Reshaping a minibinder against a DUF1285 protein

An arginine projects from a loop of the target, a DUF1285 domain-containing protein from Alphaproteobacteria, placing a positive charge beside a stretch of nonpolar side chains. A helical minibinder of 85 residues is modelled against this site.

Target sequence: MTQNLEEFDIHIASDGRWFHQGGEIKRPAIIKLFASVLSRDENGRYWLTTPVEKGEVTVEDAPFIITGLNSIHDVGEENPRLEMVDNVDRDFILGSGHPIFFKKDEKQGQTPYLRLNDGLTAKITRPVYYQLMDMVTHNSKGEMGVWSADEFIVLHT

Starting binder: MPISKILAALRRNDKEALRKAFREMAKKLPPESEEEAEADLAILLEMRKYVEDEDDEMDKLLREGIDKLIEIYLRIIEEFRERRQ

Predicted structure:
């Protein structure tokens, strides 16, 4: 079967893998390049925009995956900053600028996500979510959550 | 589509196809204004951050292709600025 070089056809699967015309894009440099120019419009459609081409990308769930969590606690800080790392090695500090939210999944129950920039999102992997659950405490109101960047982030368990 | 040609070349490790795709991109009509050229350059500079020194030959050609486009856009912007004087 001969692939059509004129067809854009890029797809992001629910596990964060990228495909072009059904073939997986495995080169990290290409994934990072595309991630840097991916956007989501007001209608929820995803686009890659370069100087030479703009094309629509289909996204099964979230376009990115959170694969790591680091706790950064500098000398003199009262609370740590929780750094979320996505599958293209970008860092986001958990807090009001990048909050966690949950969606009900038909097969898995509540699934956690991180809001990134400009309406983009990342699905939080189970290992990372379990790391967060190991850090839970209660605020003065009795709510369960984690401290990050001097904000208390309420978690649903 | 230029992106499809680049992806096909990368999938096949076809160095000449990749070089050809970038030469074709370099021949596309220039931006119509200094503002468009500066916006395009900003995109290229952002993309450039992600193809730093890798040992892979195809990644090196990607870096070289992007660097060539950056050079072209810098020249285009300079030409627009000269016309204003």
């Amino acid at each position: 079967m001969t692939q059509n070089l004129e067809e854009f056809d890029i797809h992001i699967a629910s596990d964060g893998r990228w495909f072009h015309q059904g073939g997986e894009i495995k080169r990290p440099a290409i994934i990072k390049l595309f991630a840097s120019v991916l956007s989501r419009d007001e209608n929820g459609r995803y686009w890659l925009t370069t100087p030479v081409e703009k094309g629509e990308v289909t996204v099964e769930d979230a376009p990115f995956i959170i694969t790591g969590l680091n706790s950064i606690h500098d000398v003199g800080e009262e609370n740590p900053r929780l750094e979320m790392v996505d599958n293209v090695d970008r860092d986001f500090i958990l807090g009001s600028g990048h909050p966690i939210f949950f969606k009900k999944d038909e097969k898995q129950g509540q699934t956690p996500y991180l809001r990134l920039n400009d309406g983009l999102t990342a699905k939080i992997t189970r290992p990372v979510y379990y790391q967060l659950m190991d850090m839970v405490t209660h605020n003065s109101k009795g709510e369960m959550g984690v401290w990050s960047a001097d904000e208390f982030i309420v978690l649903h368990t | 589509m230029p992106i499809s040609k680049i992806l096909a070349a990368l999938r096949r490790n076809d160095k000449e196809a990749l070089r050809k795709a970038f030469r074709e991109m370099a021949k596309k009509l220039p931006p119509e204004s200094e503002e468009e050229a500066e916006a395009d350059l900003a995109i290229l500079l952002e993309m450039r951050k992600y193809v730093e020194d890798e040992d892979d030959e195809m990644d090196k050609l990607l870096r070289e292709g992007i660097d060539k486009l950056i050079e072209i856009y810098l020249r285009i912007i300079e030409e627009f600025r000269e016309r204003r004087q």

Every structure and outcome here is computed, and none has been tested in the laboratory. Each step makes one or more swaps in the current lead, the best binder so far.

1. What follows from p.Pro2Leu and p.Leu10Met, when the proline rests on target Val52 and the leucine on target Arg27 and Ile30? The pair is predicted to be tolerated, without gain, so the starting design stays. Binder Leu2 makes a backbone hydrogen bond to target Glu53, and binder Met10 makes one to target Arg27 but leaves Ile30. Gains and losses may cancel.

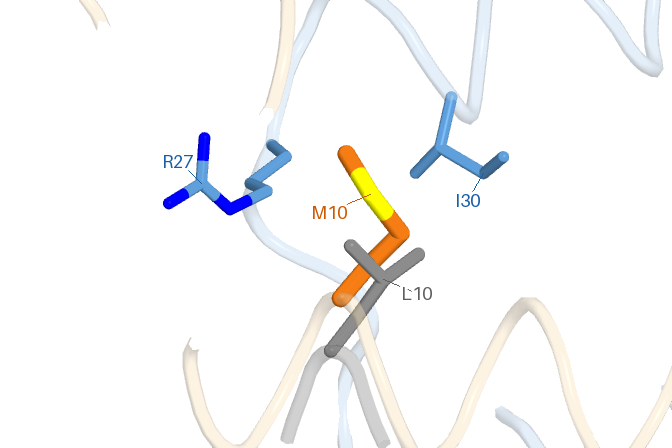
The swap p.Leu10Met near target Arg27 and Ile30, with the old side chain gray, the new one orange and target residues blue. Only one of the repeated predictions is pictured each time, with dashes for its possible hydrogen bonds; the text goes by what most predictions agree on, which may be fewer bonds.

2. Binder Tyr50 lies against target Lys32 and Ser36, so what does p.Tyr50Ile do? It is computed to be favorable and gives a new current lead. The isoleucine keeps target Lys32 and trades Ser36 for Leu33. A compact aliphatic side chain probably suits this nonpolar part of the target helix better than a phenol ring.

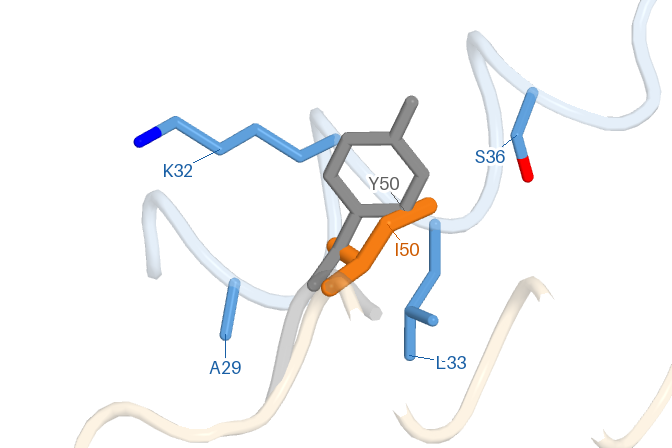
The swap p.Tyr50Ile beside target Ala29, Lys32, Leu33 and Ser36.

3. How do p.Ile3Val and p.Leu10Phe fare, with the isoleucine touching target Phe8, Phe34 and Glu53, and the leucine target Arg27 and Ile30? The combination is computed to be unfavorable and is dropped. Both new residues keep the same partners, so their contacts do not explain the decline, and neither swap can be blamed alone.

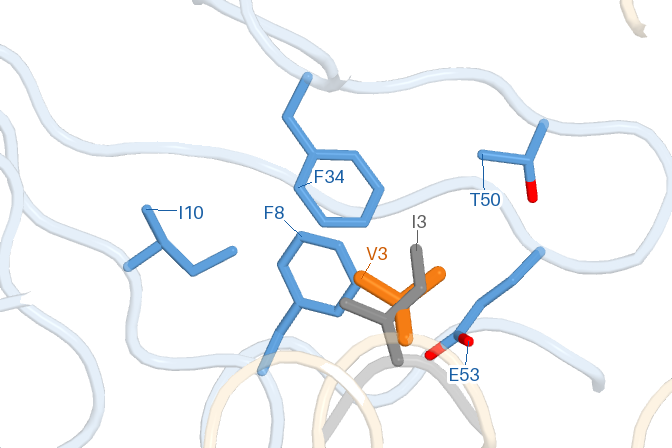
The swap p.Ile3Val among target Phe8, Ile10, Phe34, Thr50 and Glu53.

4. Binder Met1 touches target Glu6 and Glu53 and shares a backbone hydrogen bond with target Leu5, while binder Pro2 now meets target Glu53. What comes of p.Met1Ser with p.Pro2Ile? The pair is predicted to be advantageous and is carried forward. The serine keeps only target Glu6, and the isoleucine forms a backbone hydrogen bond to target Glu53. Replacing proline frees a backbone NH, which may help, although such a bond appears without benefit in step 1.

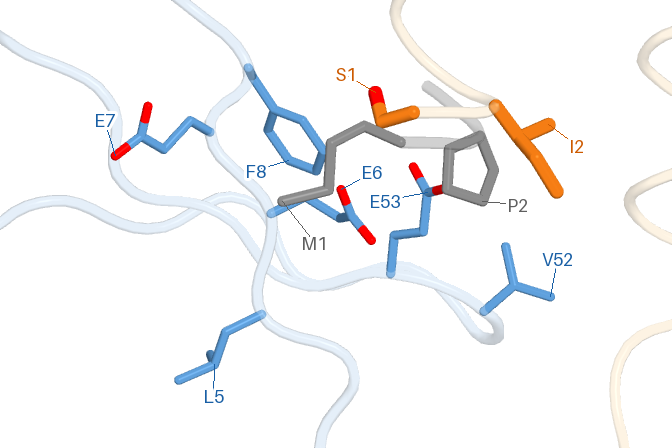
The swaps p.Met1Ser and p.Pro2Ile near target Leu5, Glu6, Val52 and Glu53.

5. Binder Arg11 only grazes target His20, so does p.Arg11Gln matter? It is predicted to be tolerated, leaving the current lead as it is. The glutamine brushes target Gly23, Glu24 and Ile25, and the positive charge seems to contribute little here.

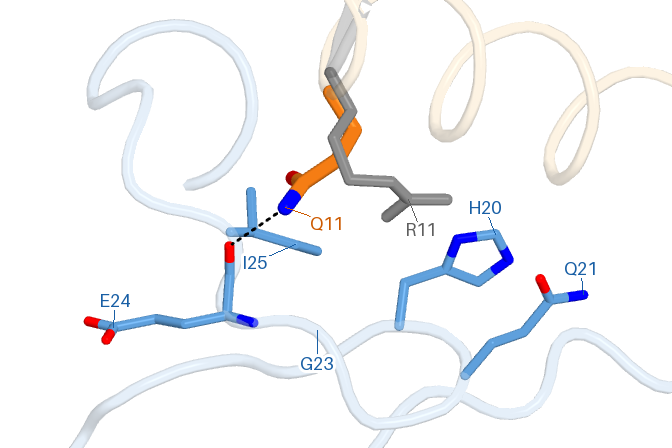
The swap p.Arg11Gln beside target His20, Gly23, Glu24 and Ile25.

6. What about p.Ser1Trp with p.Leu62Asp, where the serine meets target Glu6 and the leucine covers target Ile30 and Leu33? This is predicted to be severely damaging and is discarded. The binder can no longer be placed reliably on the target. A carboxylate among nonpolar side chains is a plausible cause, but the bulky tryptophan could also contribute.

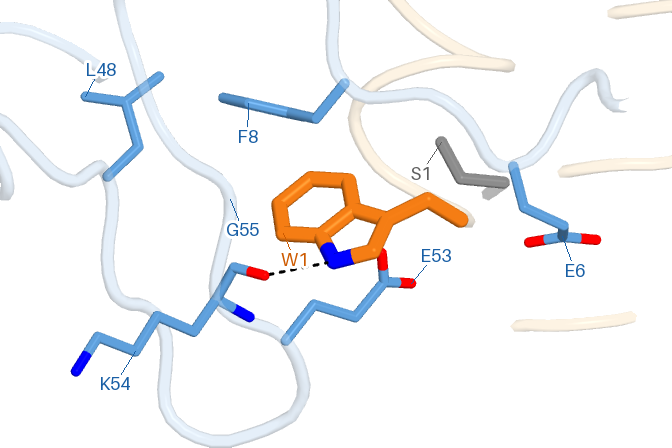
The swap p.Ser1Trp near target Glu6, Phe8 and Glu53.

7. Binder Ile66 just reaches target Leu33, so how does the larger side chain of p.Ile66Trp behave? The swap is computed to be strongly unfavorable and is not kept. The tryptophan finds no consistent target partner, and binder Leu62 loses target Leu33. The ring may disturb the packing of the binder's own helices.

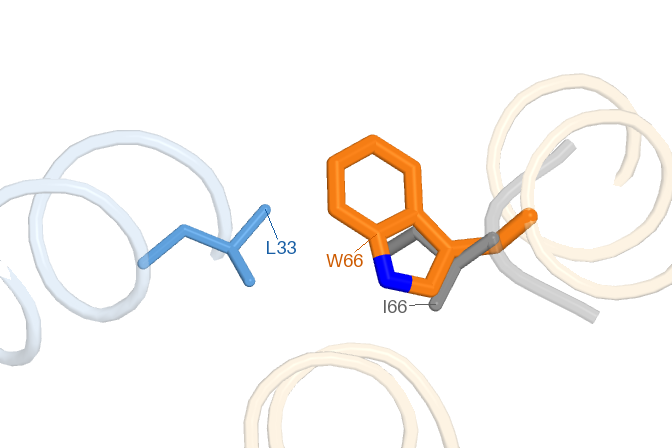
The swap p.Ile66Trp near target Leu33.

8. What happens when p.Glu36Asp, p.Met47Phe, p.Ile50Leu and p.Asp59Ser arrive together? On the target, the glutamate touches Met1, the methionine Leu33 and Val37, and the isoleucine Lys32 and Leu33, while the aspartate forms a salt bridge with Arg27. The set is predicted to be tolerated, but brings no gain and is not adopted. Binder Phe47 and Leu50 keep their partners, Asp36 loses steady contact, and Ser59 only skims target Arg27. That salt bridge may be dispensable, unless the other swaps compensate.

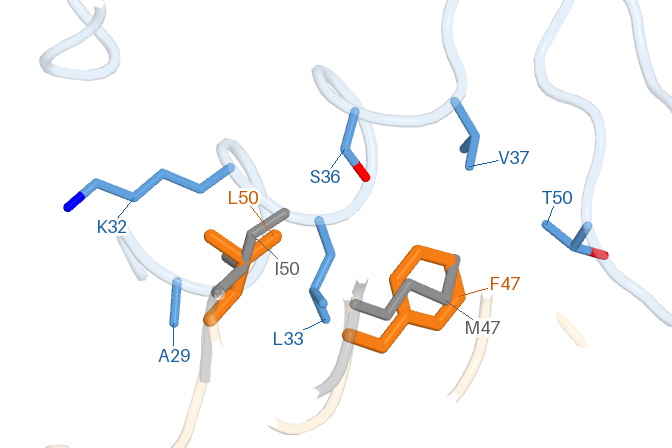
The swaps p.Ile50Leu and p.Met47Phe along target Lys32, Leu33, Ser36 and Val37.

9. How does the design respond to p.Ile2Ala, p.Leu7Glu, p.Leu62Met and p.Tyr73Gln? Beforehand, binder Ile2 hydrogen bonds to target Glu53, Leu7 nestles against target His20, Ile25 and Phe34, Leu62 meets target Ile30 and Leu33, and Tyr73 grazes target Pro51. The result is computed to be highly unfavorable, and the current lead stands. No dependable binding arrangement emerges. Charge at binder position 7 is a suspect, though this step cannot separate the swaps.

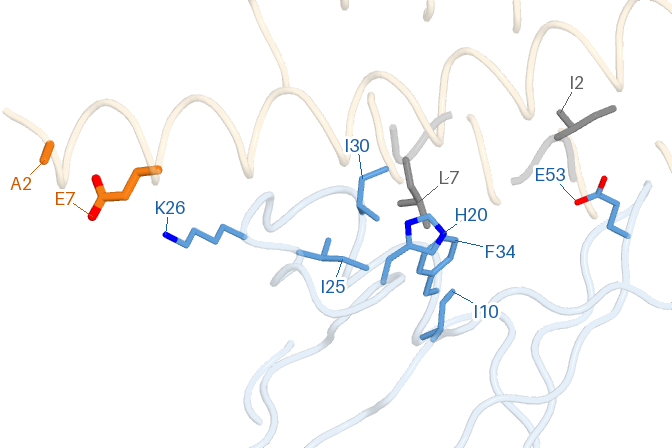
The swaps p.Leu7Glu and p.Ile2Ala, laid onto the earlier design's pose, near target His20, Ile25, Phe34 and Glu53.

10. With binder Met25 on target Val52 and binder Ile50 on target Lys32 and Leu33, what do p.Met25Leu and p.Ile50Tyr bring? They are predicted to be damaging and are set aside. The leucine retains target Val52, while the tyrosine again takes target Ser36 in place of Leu33. This mirrors step 2, making the tyrosine the likelier cause.

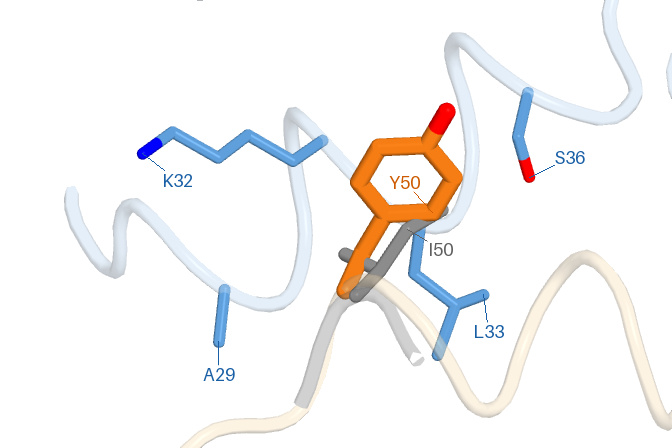
The swap p.Ile50Tyr beside target Ala29, Lys32, Leu33 and Ser36.

11. Where do p.Ser1Met, p.Lys28Ile, p.Ile50Tyr and p.Val51Leu take the design? On the target, the serine touches Glu6, the lysine Val52, the isoleucine Lys32 and Leu33, and the valine Leu33. Together the swaps are computed to be strongly unfavorable, and none is kept. Binder Met1 shifts to target Glu7 and Glu53, binder Tyr50 exchanges target Leu33 for Ser36, and the other two keep their partners. Undoing two adopted swaps probably contributes, though the contacts hardly explain so large a fall.

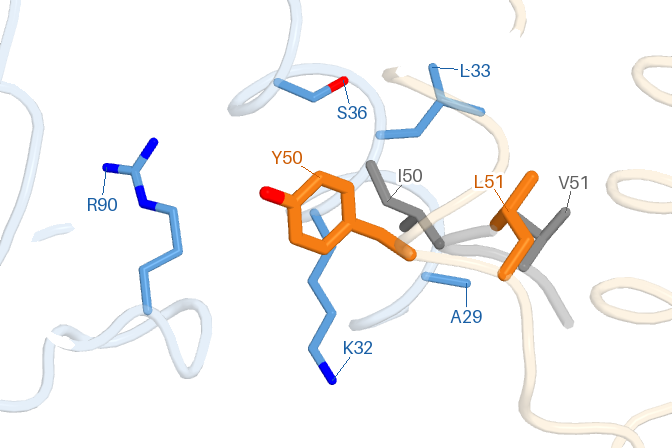
The swaps p.Ile50Tyr and p.Val51Leu near target Lys32, Leu33, Ser36 and Arg90.

12. Binder Leu10 touches target Arg27 and Ile30, and binder Leu62 target Ile30 and Leu33. What is the effect of p.Leu10Trp with p.Leu62Glu? It is predicted to be severely damaging, so both leucines stay. The glutamate gains a salt bridge to target Arg27 and the tryptophan leans on that arginine, but neither covers target Ile30. The new ion pair apparently cannot repay the disrupted nonpolar packing.

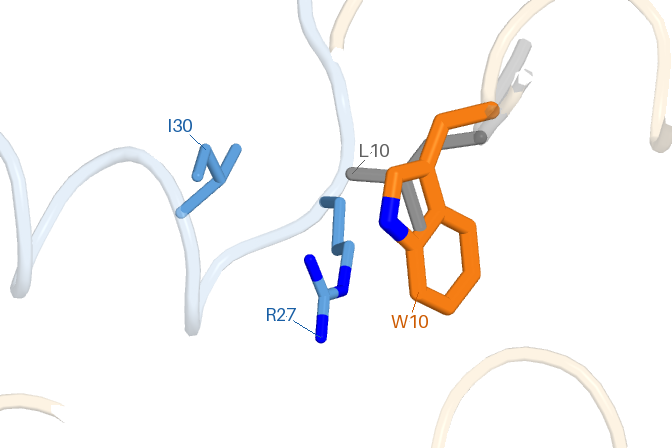
The swap p.Leu10Trp near target Arg27 and Ile30.

13. What does p.Leu7Glu do alone, replacing the leucine that sits against target His20, Ile25 and Phe34? The swap is computed to be highly unfavorable and is rejected. The binder's placement becomes uncertain, probably because burying a carboxylate in this largely nonpolar pocket strips away its water with little in return. This swap could suffice to explain step 9.

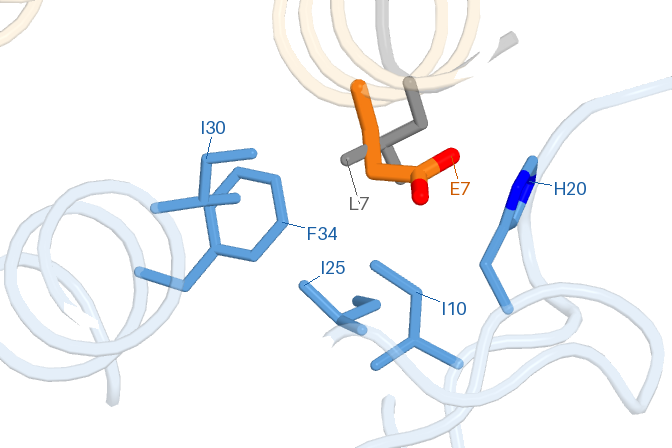
The swap p.Leu7Glu among target Ile10, His20, Ile25, Ile30 and Phe34.

14. Binder Ser4 hydrogen bonds to target His20, which binder Arg11 also brushes, so what follows p.Ser4Ala with p.Arg11Gln? The pair is predicted to be tolerated, with no change of current lead. The alanine lightly touches target His20, and the glutamine target Glu24. The hydrogen bond seems to add little, perhaps because water can replace it.

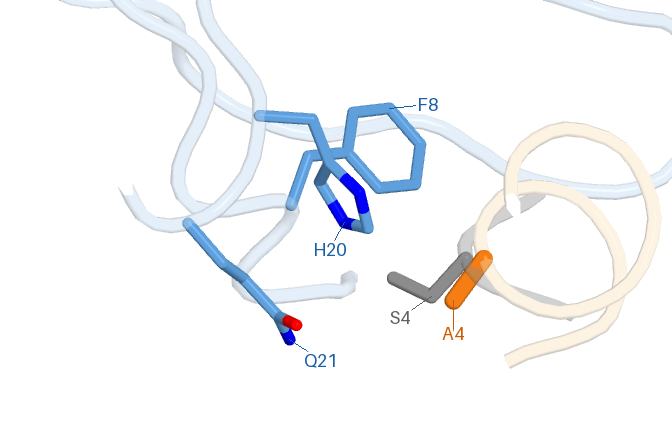
The swap p.Ser4Ala near target Phe8, His20 and Gln21.

15. How do p.Ile3Val, p.Leu7Ile, p.Leu44Tyr and p.Asp59Phe fare together? Binder Ile3 meets target Phe8, Phe34 and Glu53, Leu7 meets target His20, Ile25 and Phe34, Leu44 rests on target Pro51, and Asp59 pairs with target Arg27. The set is predicted to be advantageous and is adopted. Binder Val3 and Tyr44 keep the old partners, Ile7 adds target Ile10, and Phe59 spreads over target Arg27, Ala29 and Ile30. Binder Glu54 gains a salt bridge to target Arg27 and binder Ser1 a hydrogen bond to target Glu53, while binder Leu62 loses its target contacts. Broader nonpolar coverage may explain the gain, but no swap is isolated.

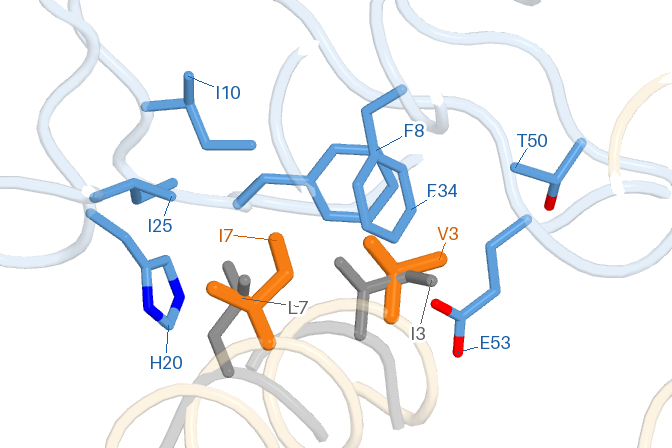
The swaps p.Ile3Val and p.Leu7Ile among target Phe8, Ile10, His20, Ile25, Phe34 and Glu53.

The design from step 15 is the best overall, computed to be far more favorable than the start, with a confidently predicted interface. It carries p.Met1Ser, p.Pro2Ile, p.Ile3Val, p.Leu7Ile, p.Leu44Tyr, p.Tyr50Ile and p.Asp59Phe.

Final binder: SIVSKIIAALRRNDKEALRKAFREMAKKLPPESEEEAEADLAIYLEMRKIVEDEDDEMFKLLREGIDKLIEIYLRIIEEFRERRQ

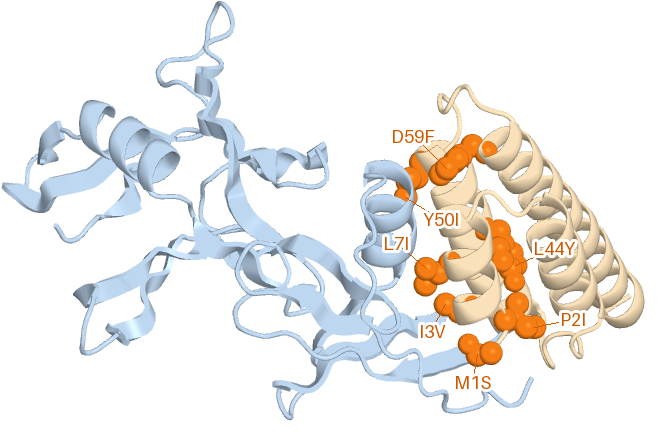
The whole final complex, with the target pale blue, the binder pale orange and side chains that differ from the start as orange spheres.

For this target, the predictions favor aliphatic side chains at binder positions 3 and 7, covering target Phe8, Ile10, Ile25 and Phe34, beside an amino terminus whose backbone hydrogen bonds to target Glu53. Along the target helix, they favor isoleucine or leucine at binder position 50, a nonpolar residue at 47, and leucine or methionine at 10. Binder Met25, Ile43 and Tyr44 cover target Pro51 and Val52. Target Arg27 is best served in these models by binder Phe59 alongside it, with binder Glu54 and Asp56 supplying opposite charge from a loop.

The predictions argue most directly against glutamate at binder position 7, tryptophan at 66 and tyrosine at 50. Acidic residues at 62 and aromatic rings at 10 also look worth avoiding, although they appear only in combination with other swaps.